Mutations in a minibinder against a DUF6950 family protein

The target is a DUF6950 family protein from Alphaproteobacteria.

Target sequence: MADDITARLWAFLEPFDGKAVEWGVDDCSAWCAAWARDCGHDVHLPAYASEDEARALIDAAGGLVNVWDNVCASAGVCERIGDPQSGDVGIIPTNRFGPVGVIWADNGLACWRLKTSGLWLKPRTFIKTWAIT

Starting binder sequence: NFNVKEKDFDDVDEMKPGLKPPKEDFDYGKMGEILISLAVSSKSKKELIEKFKKLEKEVQSMNEEDREISIKAIKTFLEYLEALNV

The predicted pose of the binder on its target:
Amino acid sequence: MADDITARLWAFLEPFDGKAVEWGVDDCSAWCAAWARDCGHDVHLPAYASEDEARALIDAAGGLVNVWDNVCASAGVCERIGDPQSGDVGIIPTNRFGPVGVIWADNGLACWRLKTSGLWLKPRTFIKTWAIT
Amino acid sequence: NFNVKEKDFDDVDEMKPGLKPPKEDFDYGKMGEILISLAVSSKSKKELIEKFKKLEKEVQSMNEEDREISIKAIKTFLEYLEALNV
């Protein structure tokens, strides 16, 4: 039921409102993995403790998509075919910050983690999305 | 150097600050337009912060829920601009 996952997503997100971001714990990629785990998927990113370490991991893998492809394949999480669905995790492009991890909600909204909160975007495009069921 | 243009927001159709469920009767589009307009019209980060402080005083007349959402929107937008490296 899509409504159940949407309600669960909002409950998951609420504690982060006003919380300072912790790299490797609840940054834009890590909180997507945490959300997938909250939904019962064994999604674990490589460990890192800073933006610099995260960037080094991304560079070594050849890009953020490759990191997520590997992690999702290991967890048995499949790519979403078609439009993103509420609860999915994915990667969107940005003009100045490059690819970033987001959690999808209803109506094409995607949530991006910022330093002390998050921003809901309605992106015109996305790079890749994984189905969180 | 502060240099925010309307085109900096062309890759998204909508922006809603905060991580709480949307309030049905709050106009997030209008708030977003106000914040973008203030950023585009500012010549420096100092000028933008002064405009945001004035906006914070103006929203004090709102009910508590709308005020909380508005203040969150202002703070979140500043964080977004910082992520855009402006």

All structures and outcomes here are model predictions, not experimental results.

The first candidate, Glu79Thr, gives a loss in predicted affinity. In the binder's third helix, Glu79 lies against target Leu114, Lys115 and Thr116, hydrogen bonding to the latter two's backbone and to the Thr116 side chain. Threonine is probably too short to do this, though its modelled placement is unreliable. The starting design remains the parent.

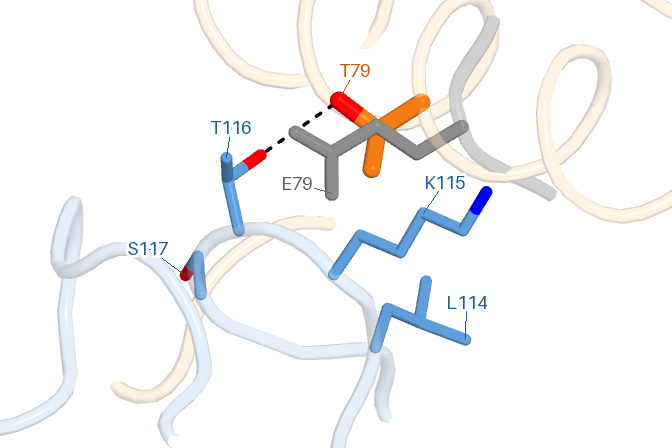
Glu79Thr near target Leu114, Lys115 and Thr116, with the old side chain gray, the new one orange and target residues blue. Here and below, any dashes link polar atoms that lie close in one sampled model; some don't hold up in repeat predictions, and the text doesn't count them.

Predicted engagement of the target intensifies with Lys16Arg. This binder strand residue keeps its backbone hydrogen bond with target Trp120 but stops packing against it. The benefit may be indirect, since binder Val12 now meets target Lys122 and Pro123, and binder Tyr80 meets target Phe97. This candidate becomes the parent.

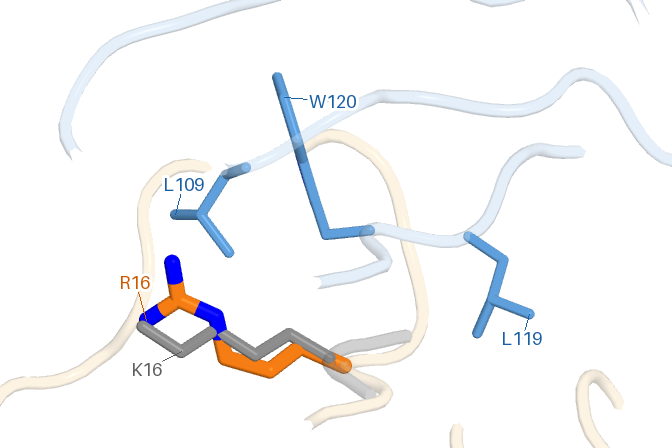
Lys16Arg beside target Leu109, Leu119 and Trp120.

Here is the call for Asp8Leu, Arg16Gln, Thr76Glu and Leu84Tyr together: predicted binding is sharply down. The set removes binder Asp8's salt bridge to target Arg96 and puts a charge where binder Thr76 touched target Leu119. Either could hurt, but without a dependable structure or separate tests, no single mutation can be blamed. The set is dropped.

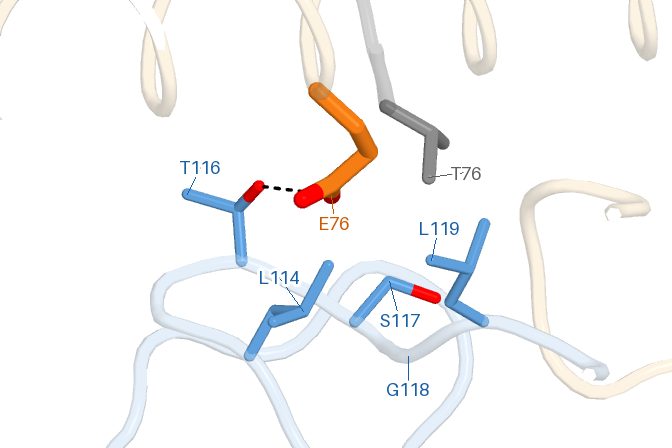
Thr76Glu near target Leu114, Ser117 and Leu119.

Our model estimates that combining Pro17Phe, Gly29Asn, Thr76Ile and Leu84Lys boosts binding. In the binder's loops, Phe17 rests on target Leu119, which proline only grazed, and Lys84 reaches target Trp23 while placing a positive charge by target Glu51. Binder Ile76 shifts from target Leu119 to Ser117, and Asn29 in the binder's first helix makes no lasting contact. The credit cannot be divided, and all four carry forward.

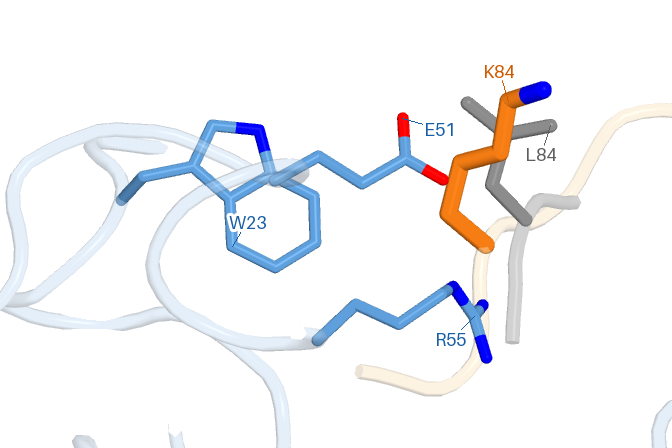
Leu84Lys with target Trp23, Glu51 and Arg55.

The model suggests that Asp11Val leaves affinity lower than the parent's. Binder Asp11 sits in a loop against target Thr94 and Asn95 and hydrogen bonds to the Asn95 backbone. Valine retains only the main-chain bond with target Arg124, so the site appears to need a side chain that accepts a hydrogen bond. Asp11 stays.

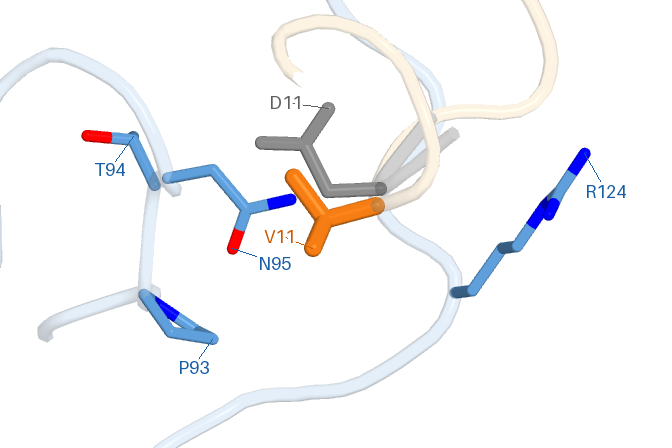
Asp11Val beside target Thr94, Asn95 and Arg124.

Leu81His brings a large loss in predicted affinity. Either residue in the binder's third helix bonds to target Arg96 through its backbone. Nearby, however, binder Ala83 leaves target Trp112 and binder Lys84 leaves target Glu51. Leucine may help hold the end of the helix in position, and it is kept.

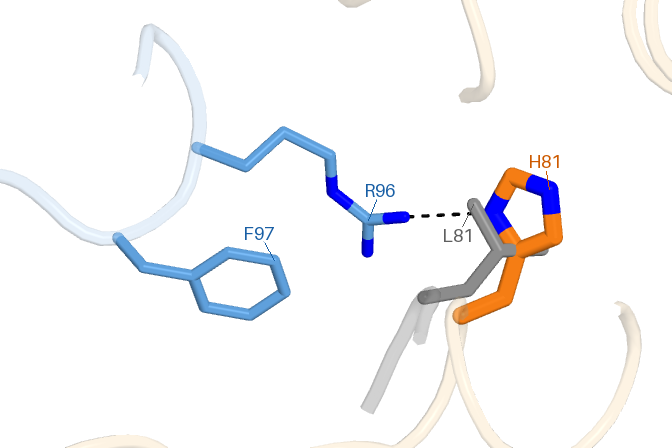
Leu81His next to target Arg96 and Phe97.

With Ile76Leu, modelled engagement of the target strengthens. Both isomers contact target Ser117, but binder Phe17 now reaches target Leu114, and the backbone of binder Leu19 bonds to target Asp17. Leucine generally suits a helix better, and its shape may let the neighboring loop settle. This is the new parent.

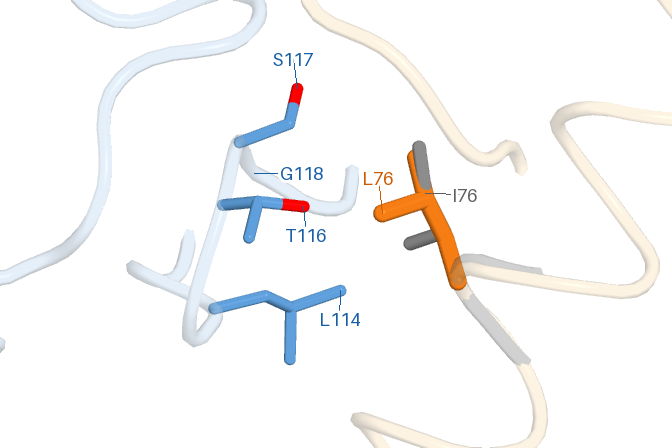
Ile76Leu near target Leu114, Thr116 and Ser117.

For Asn85Trp, the call is that predicted binding goes down. Near the binder's C-terminus, asparagine only brushes the target, whereas tryptophan spreads over target Val21, Trp23, Asp27, Cys28 and Leu114. Meanwhile binder Lys84 loses target Glu51 and binder Val86 loses target Trp23. The bulky ring seems to displace its neighbors, and the parent stands.

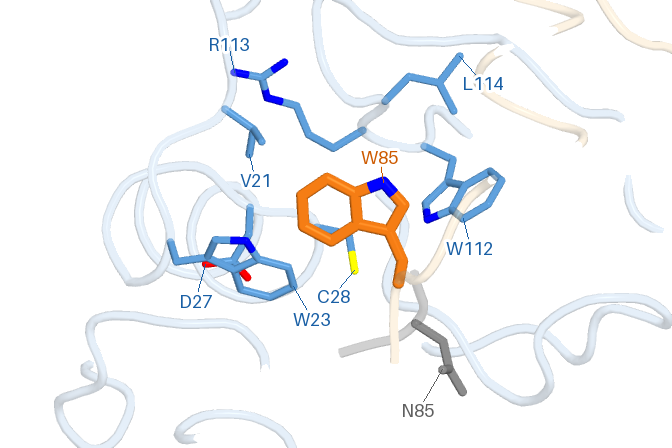
Asn85Trp among target Val21, Trp23, Asp27, Cys28 and Leu114.

Our model estimates that Phe17Val, Leu19Gln, Lys20His and Lys84Glu together greatly diminish binding. Binder Leu19 nestles among target Phe16, Asp17, Trp31, Ser117 and Gly118, while glutamine finds no stable partner. Binder Val17 gives up target Leu114, and binder Glu84 faces the like charge of target Glu51. Any of these could outweigh binder His20's new contact with target Trp10. None is retained.

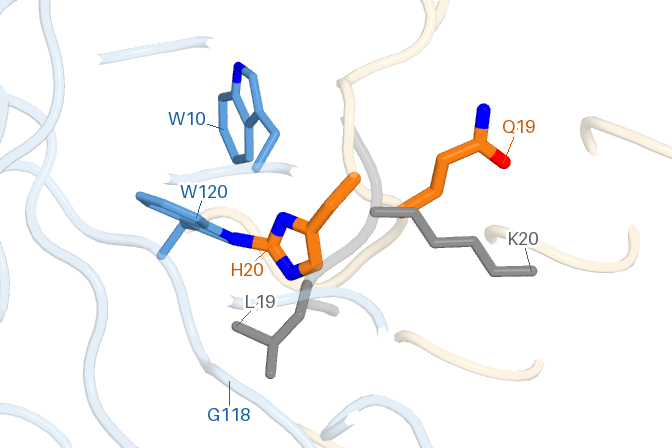
Leu19Gln and Lys20His with target Trp10, Gly118 and Trp120, the old binder overlaid on the new pose.

The model suggests that Leu19Arg alone leaves affinity far lower than before. Arginine holds none of the leucine's contacts, and binder Arg16 ends up near the like charge of target Lys122. As with glutamine, a polar side chain seems unable to anchor this loop in a partly aromatic patch. Leu19 stays.

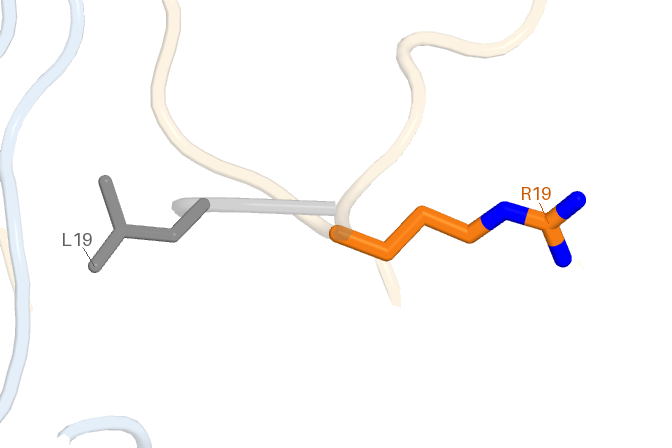
Leu19Arg with the old binder overlaid on the new pose and no target residue near enough to draw.

Asp8Gln yields a loss in predicted affinity. Glutamine in this binder loop still touches and hydrogen bonds to target Arg96, but cannot form aspartate's salt bridge. The negative charge itself probably matters, and the parent is unchanged.

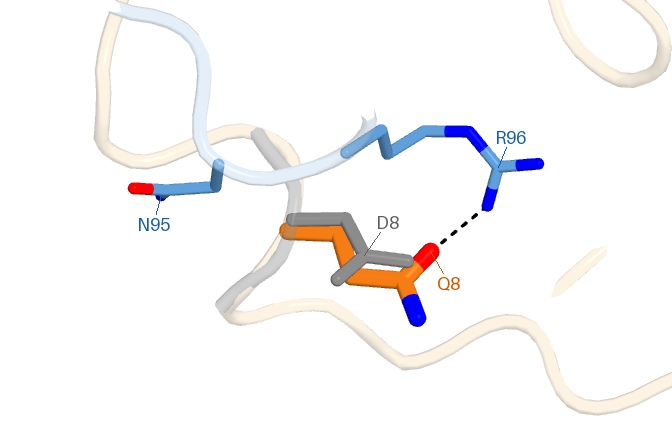
Asp8Gln beside target Asn95 and Arg96.

Predicted engagement by the Asp10Met candidate persists about unchanged. This binder loop residue bonds to target Arg124 through its backbone, which methionine also does, so the side chain seems to contribute little. The parent keeps Asp10.

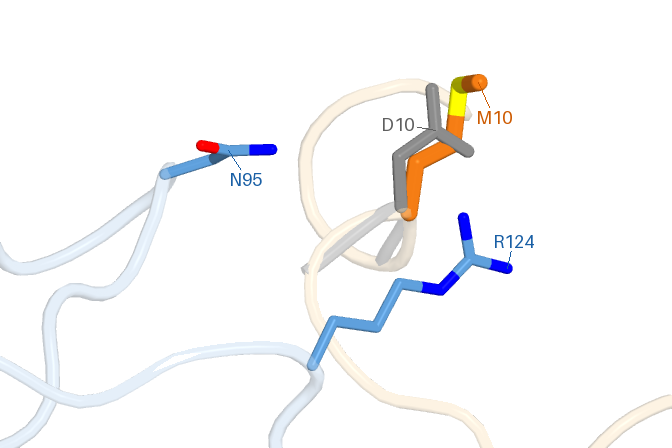
Asp10Met near target Asn95 and Arg124.

Here is the call for Leu19Val: computed binding is down. Valine stays against target Asp17 and Gly118 and picks up Leu13, but no longer reaches target Phe16, Trp31 or Ser117. The penalty is milder than with arginine, suggesting that hydrophobic character helps and leucine's extra length completes the fit. Valine is discarded.

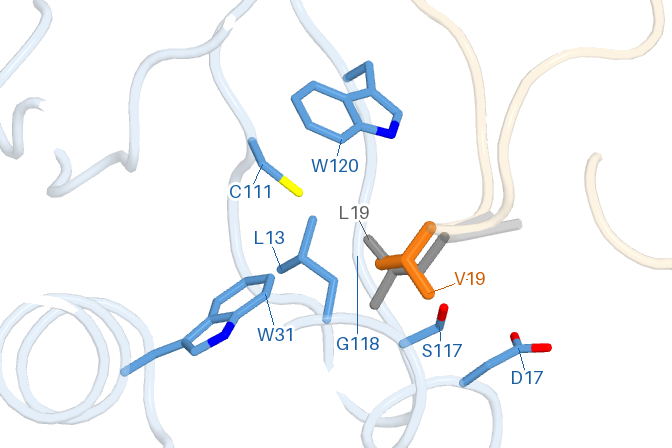
Leu19Val among target Leu13, Asp17, Trp31 and Gly118.

Our model estimates that Leu76Thr, a return to the starting residue, weakens binding. Threonine only skims target Ser117, and the contacts of binder Phe17 with target Leu114 and of the binder Leu19 backbone with target Asp17 disappear. Both arrived with leucine, which supports a larger nonpolar residue here. Leu76 remains.

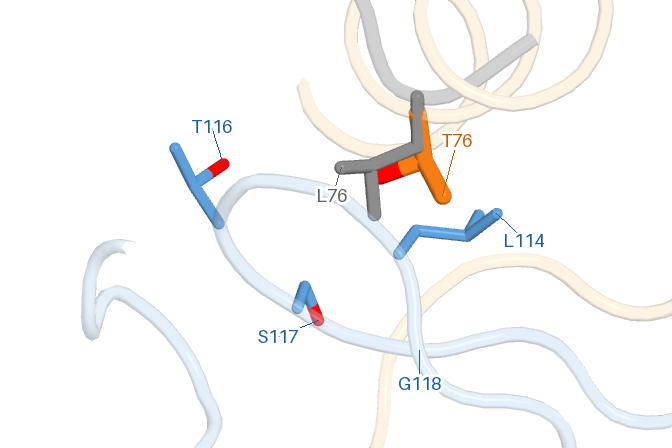
Leu76Thr near target Leu114, Ser117 and Gly118.

The model suggests that Arg16Ile leaves affinity below the parent's. In these structures both residues lie against target Trp120 and pair with its backbone, so local contacts do not explain the drop. Elsewhere, backbone hydrogen bonds from binder Asn3 to target Arg96 and from binder Leu19 to target Asp17 are lost. Arg16 is kept.

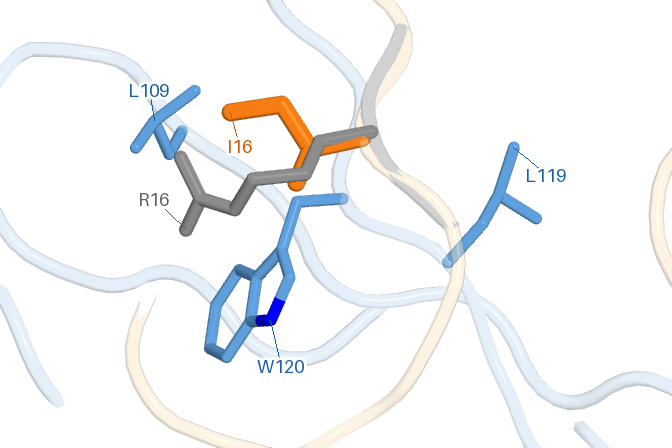
Arg16Ile beside target Leu109, Leu119 and Trp120.

Asp10Ile comes out near parity in predicted affinity. The backbone bond to target Arg124 survives, although binder Asp11 eases away from target Thr94 and Asn95. As with methionine, the position looks tolerant, and the parent stays as it is.

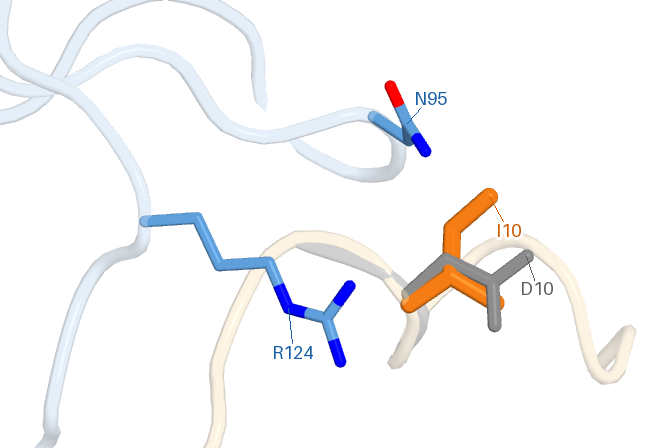
Asp10Ile near target Asn95 and Arg124.

With Asp13Arg, Lys20Gln, Pro21Lys and Val86Ile, modelled engagement holds roughly steady. Binder Arg13 keeps its strand pairing with target Lys122 but trades a salt bridge with target Arg124 for nearby like charges. Binder Gln20 stays peripheral, binder Lys21 still meets target Trp10, and binder Ile86 adds target Arg55 to its contacts. Gains and losses may cancel, or each may be small. The set is not adopted.

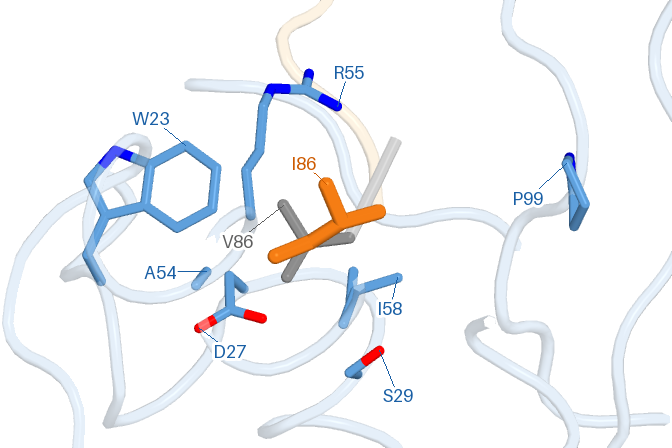
Val86Ile among target Trp23, Ala54, Arg55 and Ile58.

For Gly18Trp, the call is that predicted binding goes up. This binder loop position loses its backbone bond with target Gly118, and tryptophan only grazes target Gly118 and Trp120, so its own contacts do not explain the gain. The loop may rearrange favorably: binder Lys20 meets target Asp17 and binder Leu76 replaces Phe17 against target Leu114, although binder Leu19 loses target Trp31. The mutation is kept.

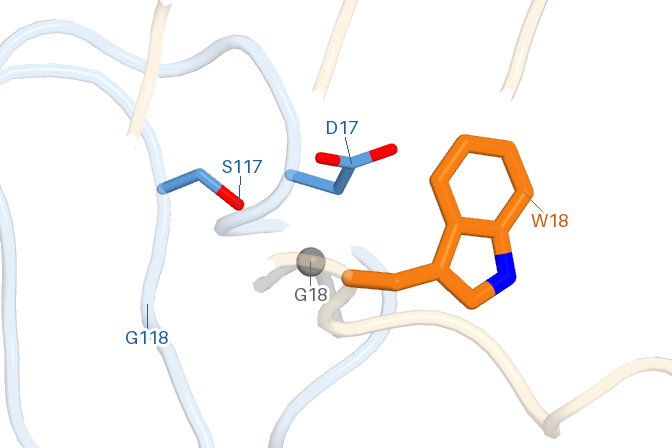
Gly18Trp near target Asp17, Ser117 and Gly118.

The Gly18Trp candidate is the best overall. It differs from the start by Lys16Arg, Pro17Phe, Gly18Trp, Gly29Asn, Thr76Leu and Leu84Lys, and it is predicted to bind far better, with a confidently modelled interface.

Final binder sequence: NFNVKEKDFDDVDEMRFWLKPPKEDFDYNKMGEILISLAVSSKSKKELIEKFKKLEKEVQSMNEEDREISIKAIKLFLEYLEAKNV

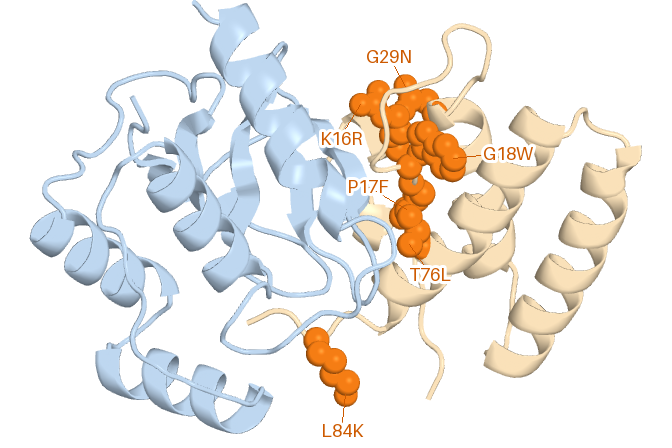
The whole final complex, with the target pale blue, the binder pale orange and side chains that differ from the start as orange spheres.

Against this target, the predictions favor a binder whose strand at positions 13 to 16 pairs with target Trp120 and Lys122, supported by nonpolar side chains of the proper reach. Leucine is preferred at binder position 19, by target Phe16, and at 76, by target Leu114 and Ser117. Acidic side chains are favored at binder position 8 for target Arg96, at 11 for the target Asn95 backbone, and probably at 79 for target Lys115 and Thr116. Binder Arg16, Trp18 and Leu81 are also preferred, apparently for indirect reasons, while Phe17 and Lys84 have support only from combined mutations.

Binder position 10 tolerates the substitutions tried. The predictions disfavor polar or shorter residues at 19, threonine at 76 or 79, isoleucine at 16, removing the acid at 8 or 11, histidine at 81, and a bulky ring at 85 that gains contacts at its neighbors' expense.